Reading a nanobody interface on an sce7726 family protein

One lysine on a helix of this target, an sce7726 family protein from Enterobacterales, meets two acidic side chains of the starting nanobody at once. Around it lies a mostly helical surface that mixes charges with hydrophobic patches. Every binding outcome here is read from computed structures, and nothing has been measured.

The target sequence: MDELSFKLKIANYFNETPDKIINFEYPFDYNKRRCDVLIVENDSVTAIEIKSNIDKLTNLKEQLFSYYQAFNTVYVACGDKHINEIKRIKGRFGIIYINNNEIKIVRKAKLKKTLNTRMILDMLDKTSLEKVIGIKMPTKQELIELILITYSQTEIQKIYYKTLKNKLSPIHKIFLKEKGKHITQEDIALLTLKSTRLSIN

The starting nanobody: QVQLVQSGGGLVQAGGSLRLSCAASVRTLHKYDVGWYRQAPGKQRELVADIIGVGITSYADSGKGRFTISRDNAKNTVYLQMNRLKPEDTAVYYCHAESLSDPDDSAWGQGTQVTVSS

Backbone model:
């Protein structure tokens, strides 16, 4: 089972609630990593790392440490090849087991309430940060520093959830309007690609 | 705890404009999630527009392109500018503020009637 097959099953599993915004390949960790699956809710963000049968687990611990900085709940999704090894790894992450017939949560993620404020602000685009603080600055870093001294930890996390939701909502609405009974590869591509029409916002 | 006082509203012909105001008791209104909601008779209260930070805005489809939410920090006031009004916009409009740091610090405004005639 390849990564696309995992994404299709995950998207179908979470498709039943329209208040959960799903996105794929979202950059984080100062653009050094991409989140395979991102799920945005009102007051939390979930990330899912996909470990396909061809993937190695050698860097998983380091990857998860980066995930914990930006996301409230973190899951590792895997199939038969990796499930037993991943279950033996301790940590905050939950485990989603996926095969051809089913998808199920075999270990629940531990909620992380406190996120890295600098990292989550970096995940927002410069235009959004300008609207948060009401000032234009030459660099994104300057805007982040102003926000860090203006808002508390809790306030920054609320801004992060809302801003992500606002950014991803338009493409997610198109997905909900256009999807059929079964989610397709084109639906995954829509939720991954930045279209010219959506990028003007 | 935040307190909100609304003003504006009234009767207007279709195609007209109104501006609603929501004045807050706090000087730090930019630290609140502020929204405009509306409720027509027999319907659920629905979000129309909201603003967080100085200018992170979003809009419901029903008013998108016609309604603008904005903030005046000097007056501690949030506005809803409603243009090209339709009879379907007839409702009681409420502002709501919720502190970004304390969800128990929230309030509704008293409501104002907007009536759009043909």
């Amino acid at each position: 089972m390849d990564e696309l097959s995992f994404k299709l099953k995950i998207a179908n599993y979470f498709n039943e609630t329209p208040d959960k915004i799903i996105n794929f390949e979202y950059p984080f960790d100062y653009n050094k990593r991409r989140c395979d699956v991102l799920i945005v809710e009102n007051d939390s963000v979930t990330a899912i790392e996909i470990k396909s049968n061809i993937d190695k687990l050698t860097n998983l611990k380091e990857q998860l440490f980066s995930y914990y900085q930006a996301f409230n709940t973190v899951y590792v999704a895997c199939g038969d090849k990796h499930i037993n090894e991943i279950k033996r790894i301790k940590g905050r992450f939950g485990i989603i087991y996926i095969n051809n017939n089913e998808i199920k949560i075999v270990r629940k993620a531990k909620l992380k309430k406190t996120l890295n404020t600098r990292m989550i602000l970096d995940m927002l685009d410069k235009t959004s940060l300008e609207k948060v603080i009401g000032i234009k600055m030459p660099t994104k870093q300057e805007l982040i520093e102003l926000i860090l001294i203006t808002y508390s930890q809790t306030e920054i996390q609320k801004i992060y959830y809302k801003t992500l939701k606002n950014k991803l909502s338009p493409i997610h609405k198109i997905f909900l309007k256009e999807k059929g009974k079964h989610i397709t590869q084109e639906d995954i591509a829509l939720l991954t690609l930045k279209s010219t029409r959506l990028s003007i916002n | 705890q935040v307190q909100l006082v609304q003003s504006g509203g009234g009767l207007v012909q279709a195609g007209g404009s109104l501006r609603l105001s929501c004045a807050a008791s706090v000087r730090t209104l930019h630290k609140y999630d502020v929204g405009w909601y509306r409720q027509a008779p027999g319907k659920q209260r629905e979000l129309v527009a909201d603003i967080i930070g100085v200018g992170i805005t979003s809009y419901a489809d029903s008013g998108k392109g016609r309604f603008t939410i904005s903030r005046d920090n000097a007056k501690n006031t949030v506005y809803l500018q409603m243009n090209r009004l339709k009879p379907e916009d007839t409702a009681v409009y409420y502002c709501h503020a919720e502190s970004l740091s304390d969800p128990d610090d929230s309030a509704w405004g008293q409501g104002t009637q907007v009536t759009v005639s043909s």

Numbering runs sequentially along each chain, with no antibody scheme. The lysine is the target's Lys162, and its partners are the binder's Asp33 in CDR1 and Asp50 in CDR2. The rest of CDR2 reaches the target's stretch from Ser128 to Gly134, while CDR1 and CDR3 meet around its Glu155. Each step makes substitutions in the parent, the best design so far, and is compared with it.

What happens with K31S/G55S? The pair comes out behind in the prediction. In CDR1, Lys31 forms a salt bridge with the target's Glu155, packs against Tyr151 and Glu155, and hydrogen bonds to the Thr150 backbone. Ser31 offers only a hydrogen bond to Glu155, and the binder's Leu100 also loses touch with the target's Ile159. In CDR2, Ser55 keeps glycine's backbone bond to the target's Lys131. Losing the long, charged lysine is the likelier cause, though neither substitution is tested alone.

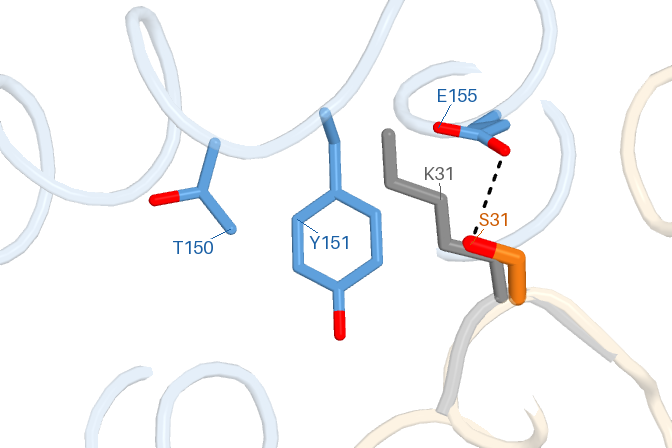
K31S beside the target's Thr150, Tyr151 and Glu155, with the old side chain gray, the new one orange and target residues blue. In every panel, a dashed line is a polar contact in that particular model; a bond that most other predictions lack is treated as absent in the text.

How does D50L/G53D fare in CDR2? It is predicted to be strongly deleterious, leaving no reliable model of the complex. Leucine cannot replace Asp50's salt bridge to the target's Lys162. Aspartate adds bulk and charge where Gly53 only grazes the target's Lys131, Val132 and Tyr151. Either could be responsible.

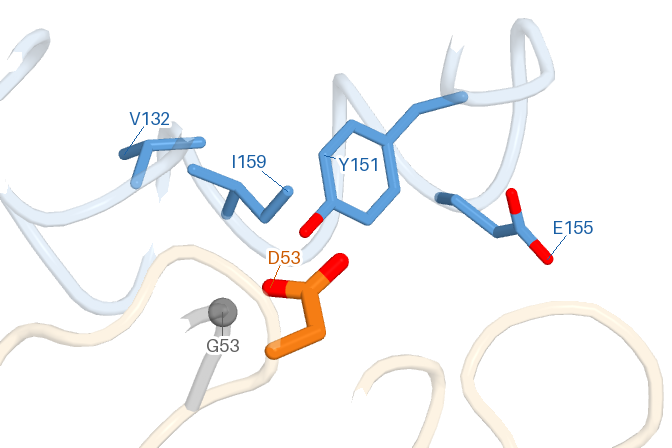
G53D laid onto the parent's pose, with the target's Val132, Tyr151, Glu155 and Ile159.

What about G55N/T57A, further along that loop? The result is predicted to be neutral. Asn55 retains the backbone hydrogen bond to the target's Lys131 and adds some packing against it, while Ala57 brushes the target's Asn166 as lightly as threonine does. Neither side chain seems to bear much load, and the parent stays.

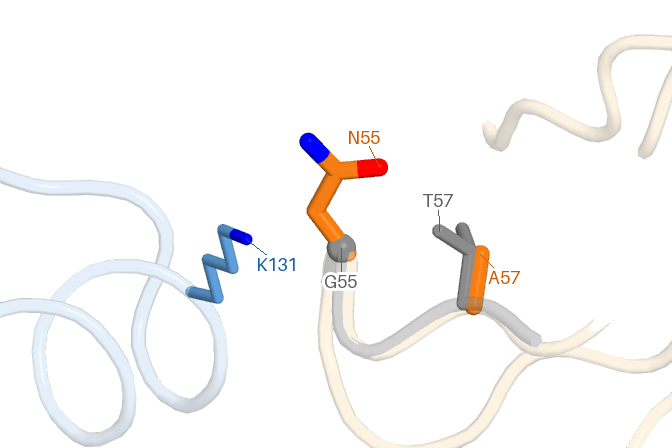
G55N/T57A, shown with the target's Lys131.

What does I52L do? Predicted affinity is far lower, and the binder no longer settles into a trustworthy pose. Ile52 in CDR2 rests against the target's Ile159 and Lys162. Leucine is the same size and similarly hydrophobic but branches one carbon further out, which suggests that this spot is particular about shape.

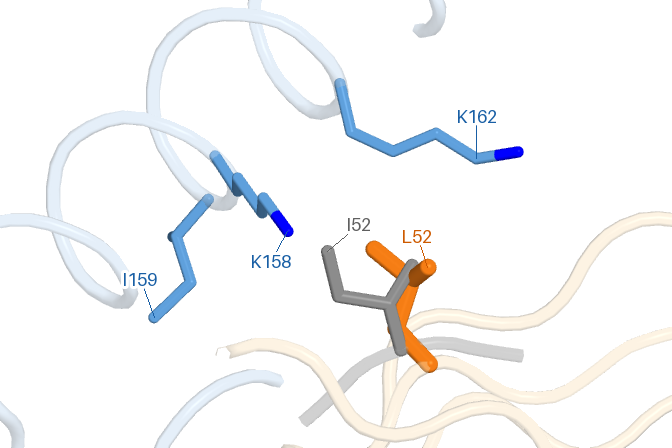
I52L beside the target's Lys158, Ile159 and Lys162.

And V54I, also in CDR2? This is a large predicted loss, with no dependable pose. Val54 makes backbone hydrogen bonds to the target's Lys131 and Val132 and packs against Ile133 and Gly134, where a helix gives way to a loop. Isoleucine adds just one carbon, and the contacts do not explain so severe a response.

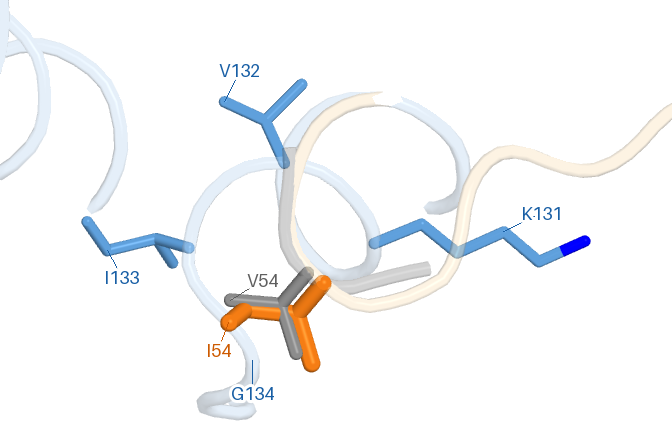
V54I with the target's Lys131, Val132, Ile133 and Gly134.

What comes of I56N? The variant is about level with the parent in the prediction. Ile56 in CDR2 lies against the target's Ser128, Lys131 and Val132. Asn56 gives up Ser128 but hydrogen bonds to Thr163 and takes over the backbone bond to Lys131 from the binder's Val54. Polar contact apparently makes up for lost packing, and the substitution is not kept.

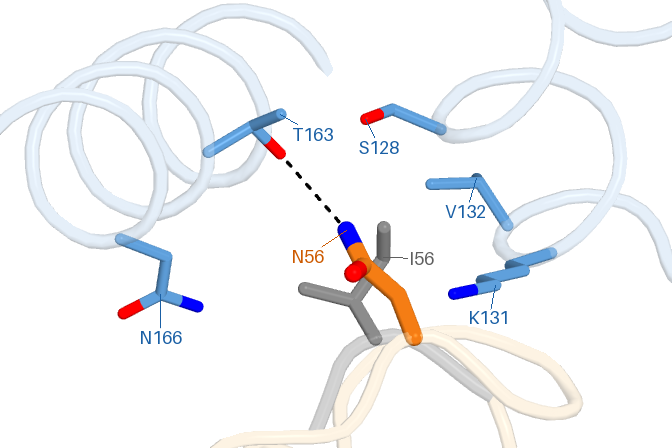
I56N among the target's Ser128, Lys131, Val132, Thr163 and Asn166.

How does the binder take K31W/E98W? It comes out far behind in the prediction and cannot be placed with confidence. Trp31 removes the charge that pairs with the target's Glu155, while Trp98 puts a large ring in CDR3 where glutamate only skims the target's Lys158. The lost salt bridge or crowding from either ring could account for it.

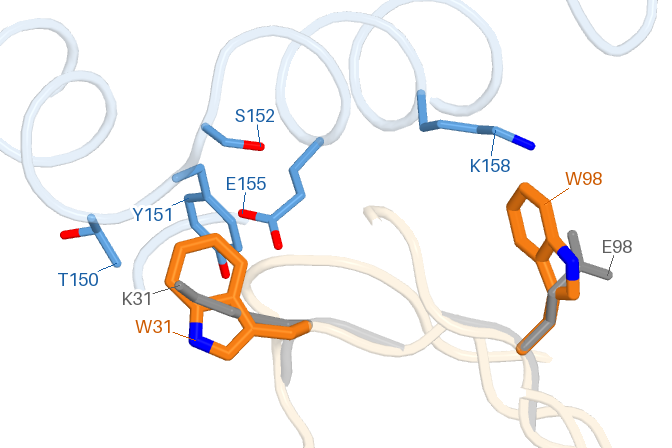
K31W/E98W laid onto the parent's pose, with the target's Thr150, Tyr151, Ser152, Glu155 and Lys158.

What is the effect of S58Q? Predicted affinity is lower. Ser58 sits at the edge of the CDR2 footprint, in faint contact with the target's Asn166. The longer glutamine also reaches toward Lys162 but makes no firm interaction with either. These light contacts leave the drop unexplained.

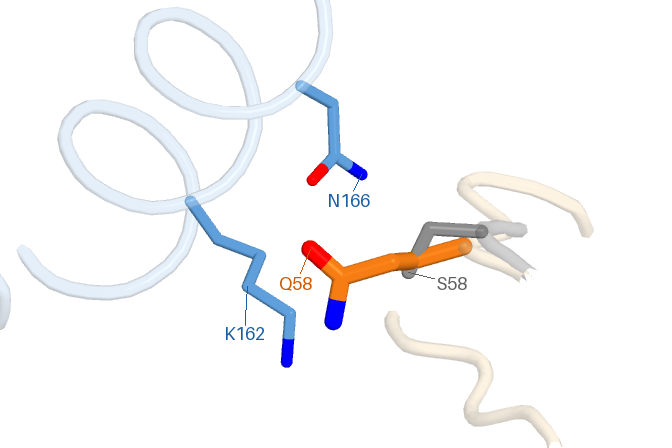
S58Q near the target's Lys162 and Asn166.

What does I52N bring? It brings a large predicted loss, with no credible pose. Asparagine puts a polar amide where isoleucine packs against the target's Ile159 and Lys162. Taken together with the leucine result, this suggests that position 52 needs both hydrophobic character and isoleucine's particular shape.

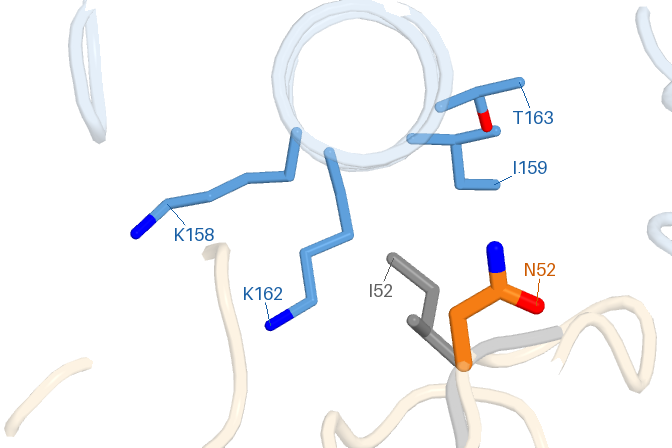
I52N laid onto the parent's pose, with the target's Lys158, Ile159, Lys162 and Thr163.

Where does V54F land? It comes out ahead in the prediction and becomes the parent. Phe54 keeps valine's backbone bonds and its contacts with the target's Ile133 and Gly134, and now packs against Val132 too. The binder's His30 also gains a backbone hydrogen bond to the target's Tyr151. Since the smaller isoleucine fares so poorly, size alone is a poor guide. The flat ring may simply fit this surface better.

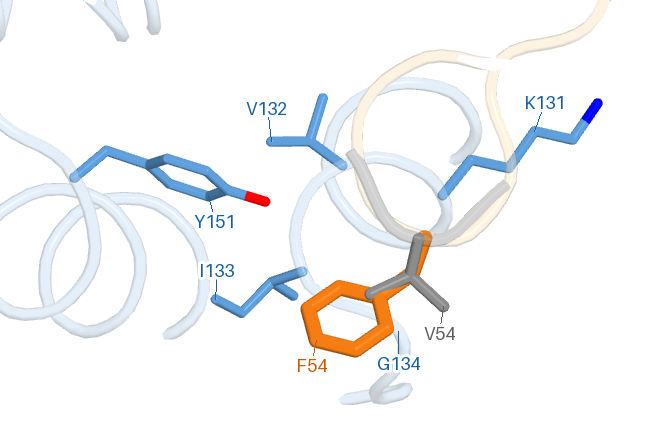
V54F with the target's Lys131 to Gly134 and Tyr151.

What follows from I56Y? The substitution is predicted to be beneficial, and it joins Phe54 in the parent. Tyr56 keeps isoleucine's contacts with the target's Ser128, Lys131 and Val132 and extends to Thr163 and Asn166, spanning two helical stretches. It also takes over the backbone bond to Lys131 from Phe54. Asparagine makes a similar handover with no predicted gain, so the ring's broader packing is the more plausible reason.

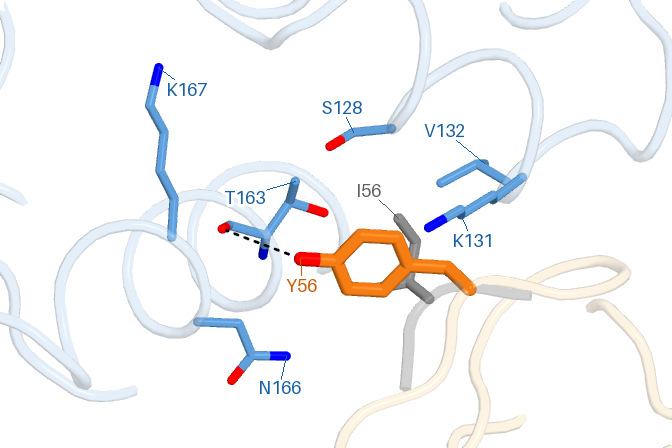
I56Y among the target's Ser128, Lys131, Val132, Thr163, Asn166 and Lys167.

How does D33E/E98S compare? Predicted affinity is higher, and both substitutions are carried forward. Glu33 keeps the salt bridge to the target's Lys162 with a side chain one carbon longer. Ser98 gives up glutamate's marginal contact with Lys158 and has no persistent partner on the target. The extra reach might improve the salt bridge, or the smaller residue might suit CDR3, but the contacts reveal no clear cause and neither can be credited alone.

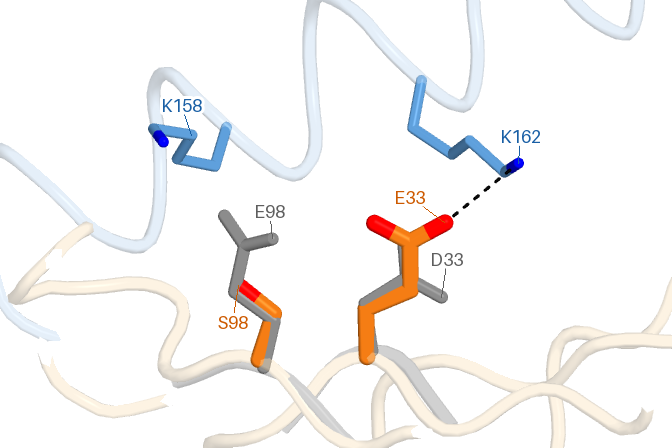
D33E/E98S with the target's Lys158 and Lys162.

What happens with F54L? It is predicted to be deleterious, so phenylalanine stays. In the current parent, Phe54 packs against the target's Val132 and Ile133. Leu54 preserves the backbone bond to Val132 and touches Ile133 and Gly134, but loses the packing on Val132. Valine lacks that contact too, which supports the idea that it is part of the ring's advantage.

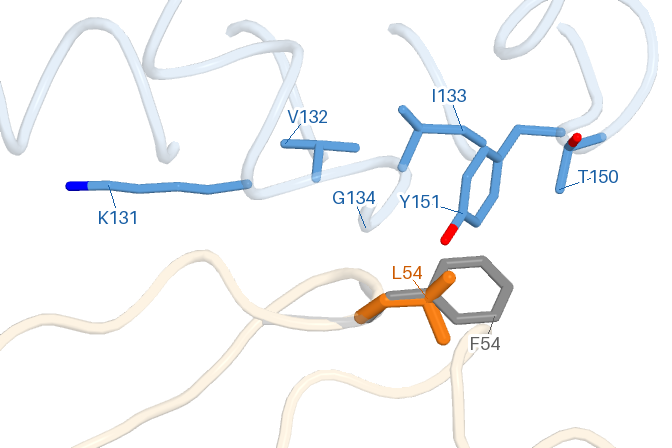
F54L with the target's Lys131 to Gly134, Thr150 and Tyr151.

What does G55D do? Predicted affinity is essentially unchanged, and the parent keeps its glycine. Asp55 holds the same backbone bond to the target's Lys131 and packs against it, but forms no salt bridge despite the opposite charges. As with serine and asparagine, the main chain supplies the hydrogen bond whatever the side chain.

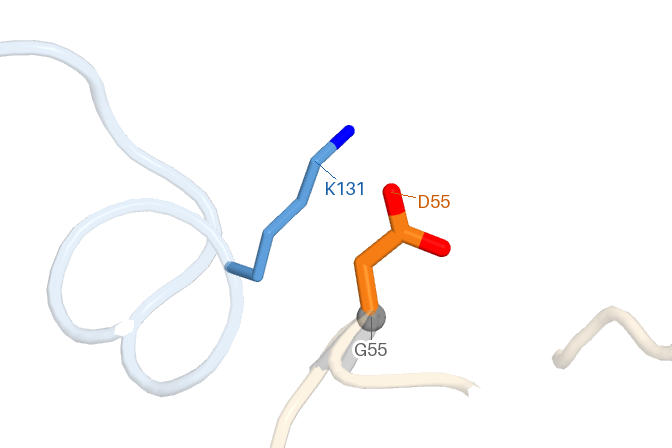
G55D beside the target's Lys131.

And what of Y56R? It falls far behind in the prediction, with no convincing pose, and is dropped. Tyr56's broad contact from the target's Ser128 to Asn166 is exchanged for a flexible, positively charged side chain. Isoleucine and asparagine are both tolerated here, so loss of the ring seems insufficient as an explanation. Repulsion from the target's nearby Lys131, Lys162 and Lys167 is a reasonable inference.

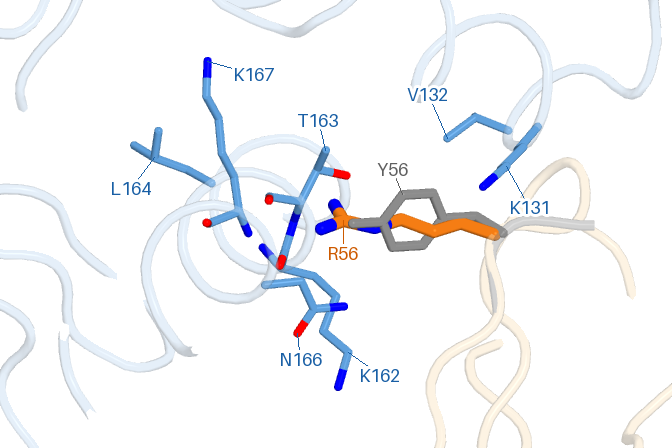
Y56R laid onto the parent's pose, with target residues including Lys131, Val132, Lys162, Thr163, Asn166 and Lys167.

The best design carries D33E/V54F/I56Y/E98S. It comes out far ahead of the starting nanobody in the prediction, and its interface is modelled with confidence.

Its sequence: QVQLVQSGGGLVQAGGSLRLSCAASVRTLHKYEVGWYRQAPGKQRELVADIIGFGYTSYADSGKGRFTISRDNAKNTVYLQMNRLKPEDTAVYYCHASSLSDPDDSAWGQGTQVTVSS

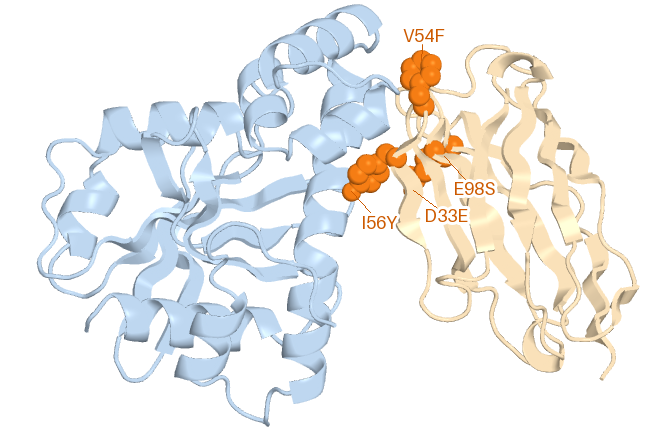
The final complex, with the target pale blue, the binder pale orange and the side chains that differ from the start as orange spheres.

The predictions favor a binder that meets the target's Lys162 with acids at positions 33 and 50 and packs isoleucine at 52 against Ile159 and Lys162. They favor aromatic rings in CDR2, with phenylalanine at 54 on the target's Val132 and Ile133 and tyrosine at 56 reaching from Ser128 to Asn166, supported by backbone hydrogen bonds to Lys131 and Val132. On the other flank, the binder's Lys31 pairs with the target's Glu155 and His30 rests on Tyr151. The binder's Leu100 and Ser101 also pack around Glu155, though these two and His30 are never varied.

Position 55 appears to accept small polar residues, and alanine at 57 is tolerated alongside Asn55. The predictions argue against leucine or asparagine at 52, isoleucine or leucine at 54, arginine at 56 and glutamine at 58. They also favor keeping the charges at 31 and 50 and the glycine at 53, and avoiding tryptophan at 98, although that evidence comes only from paired substitutions.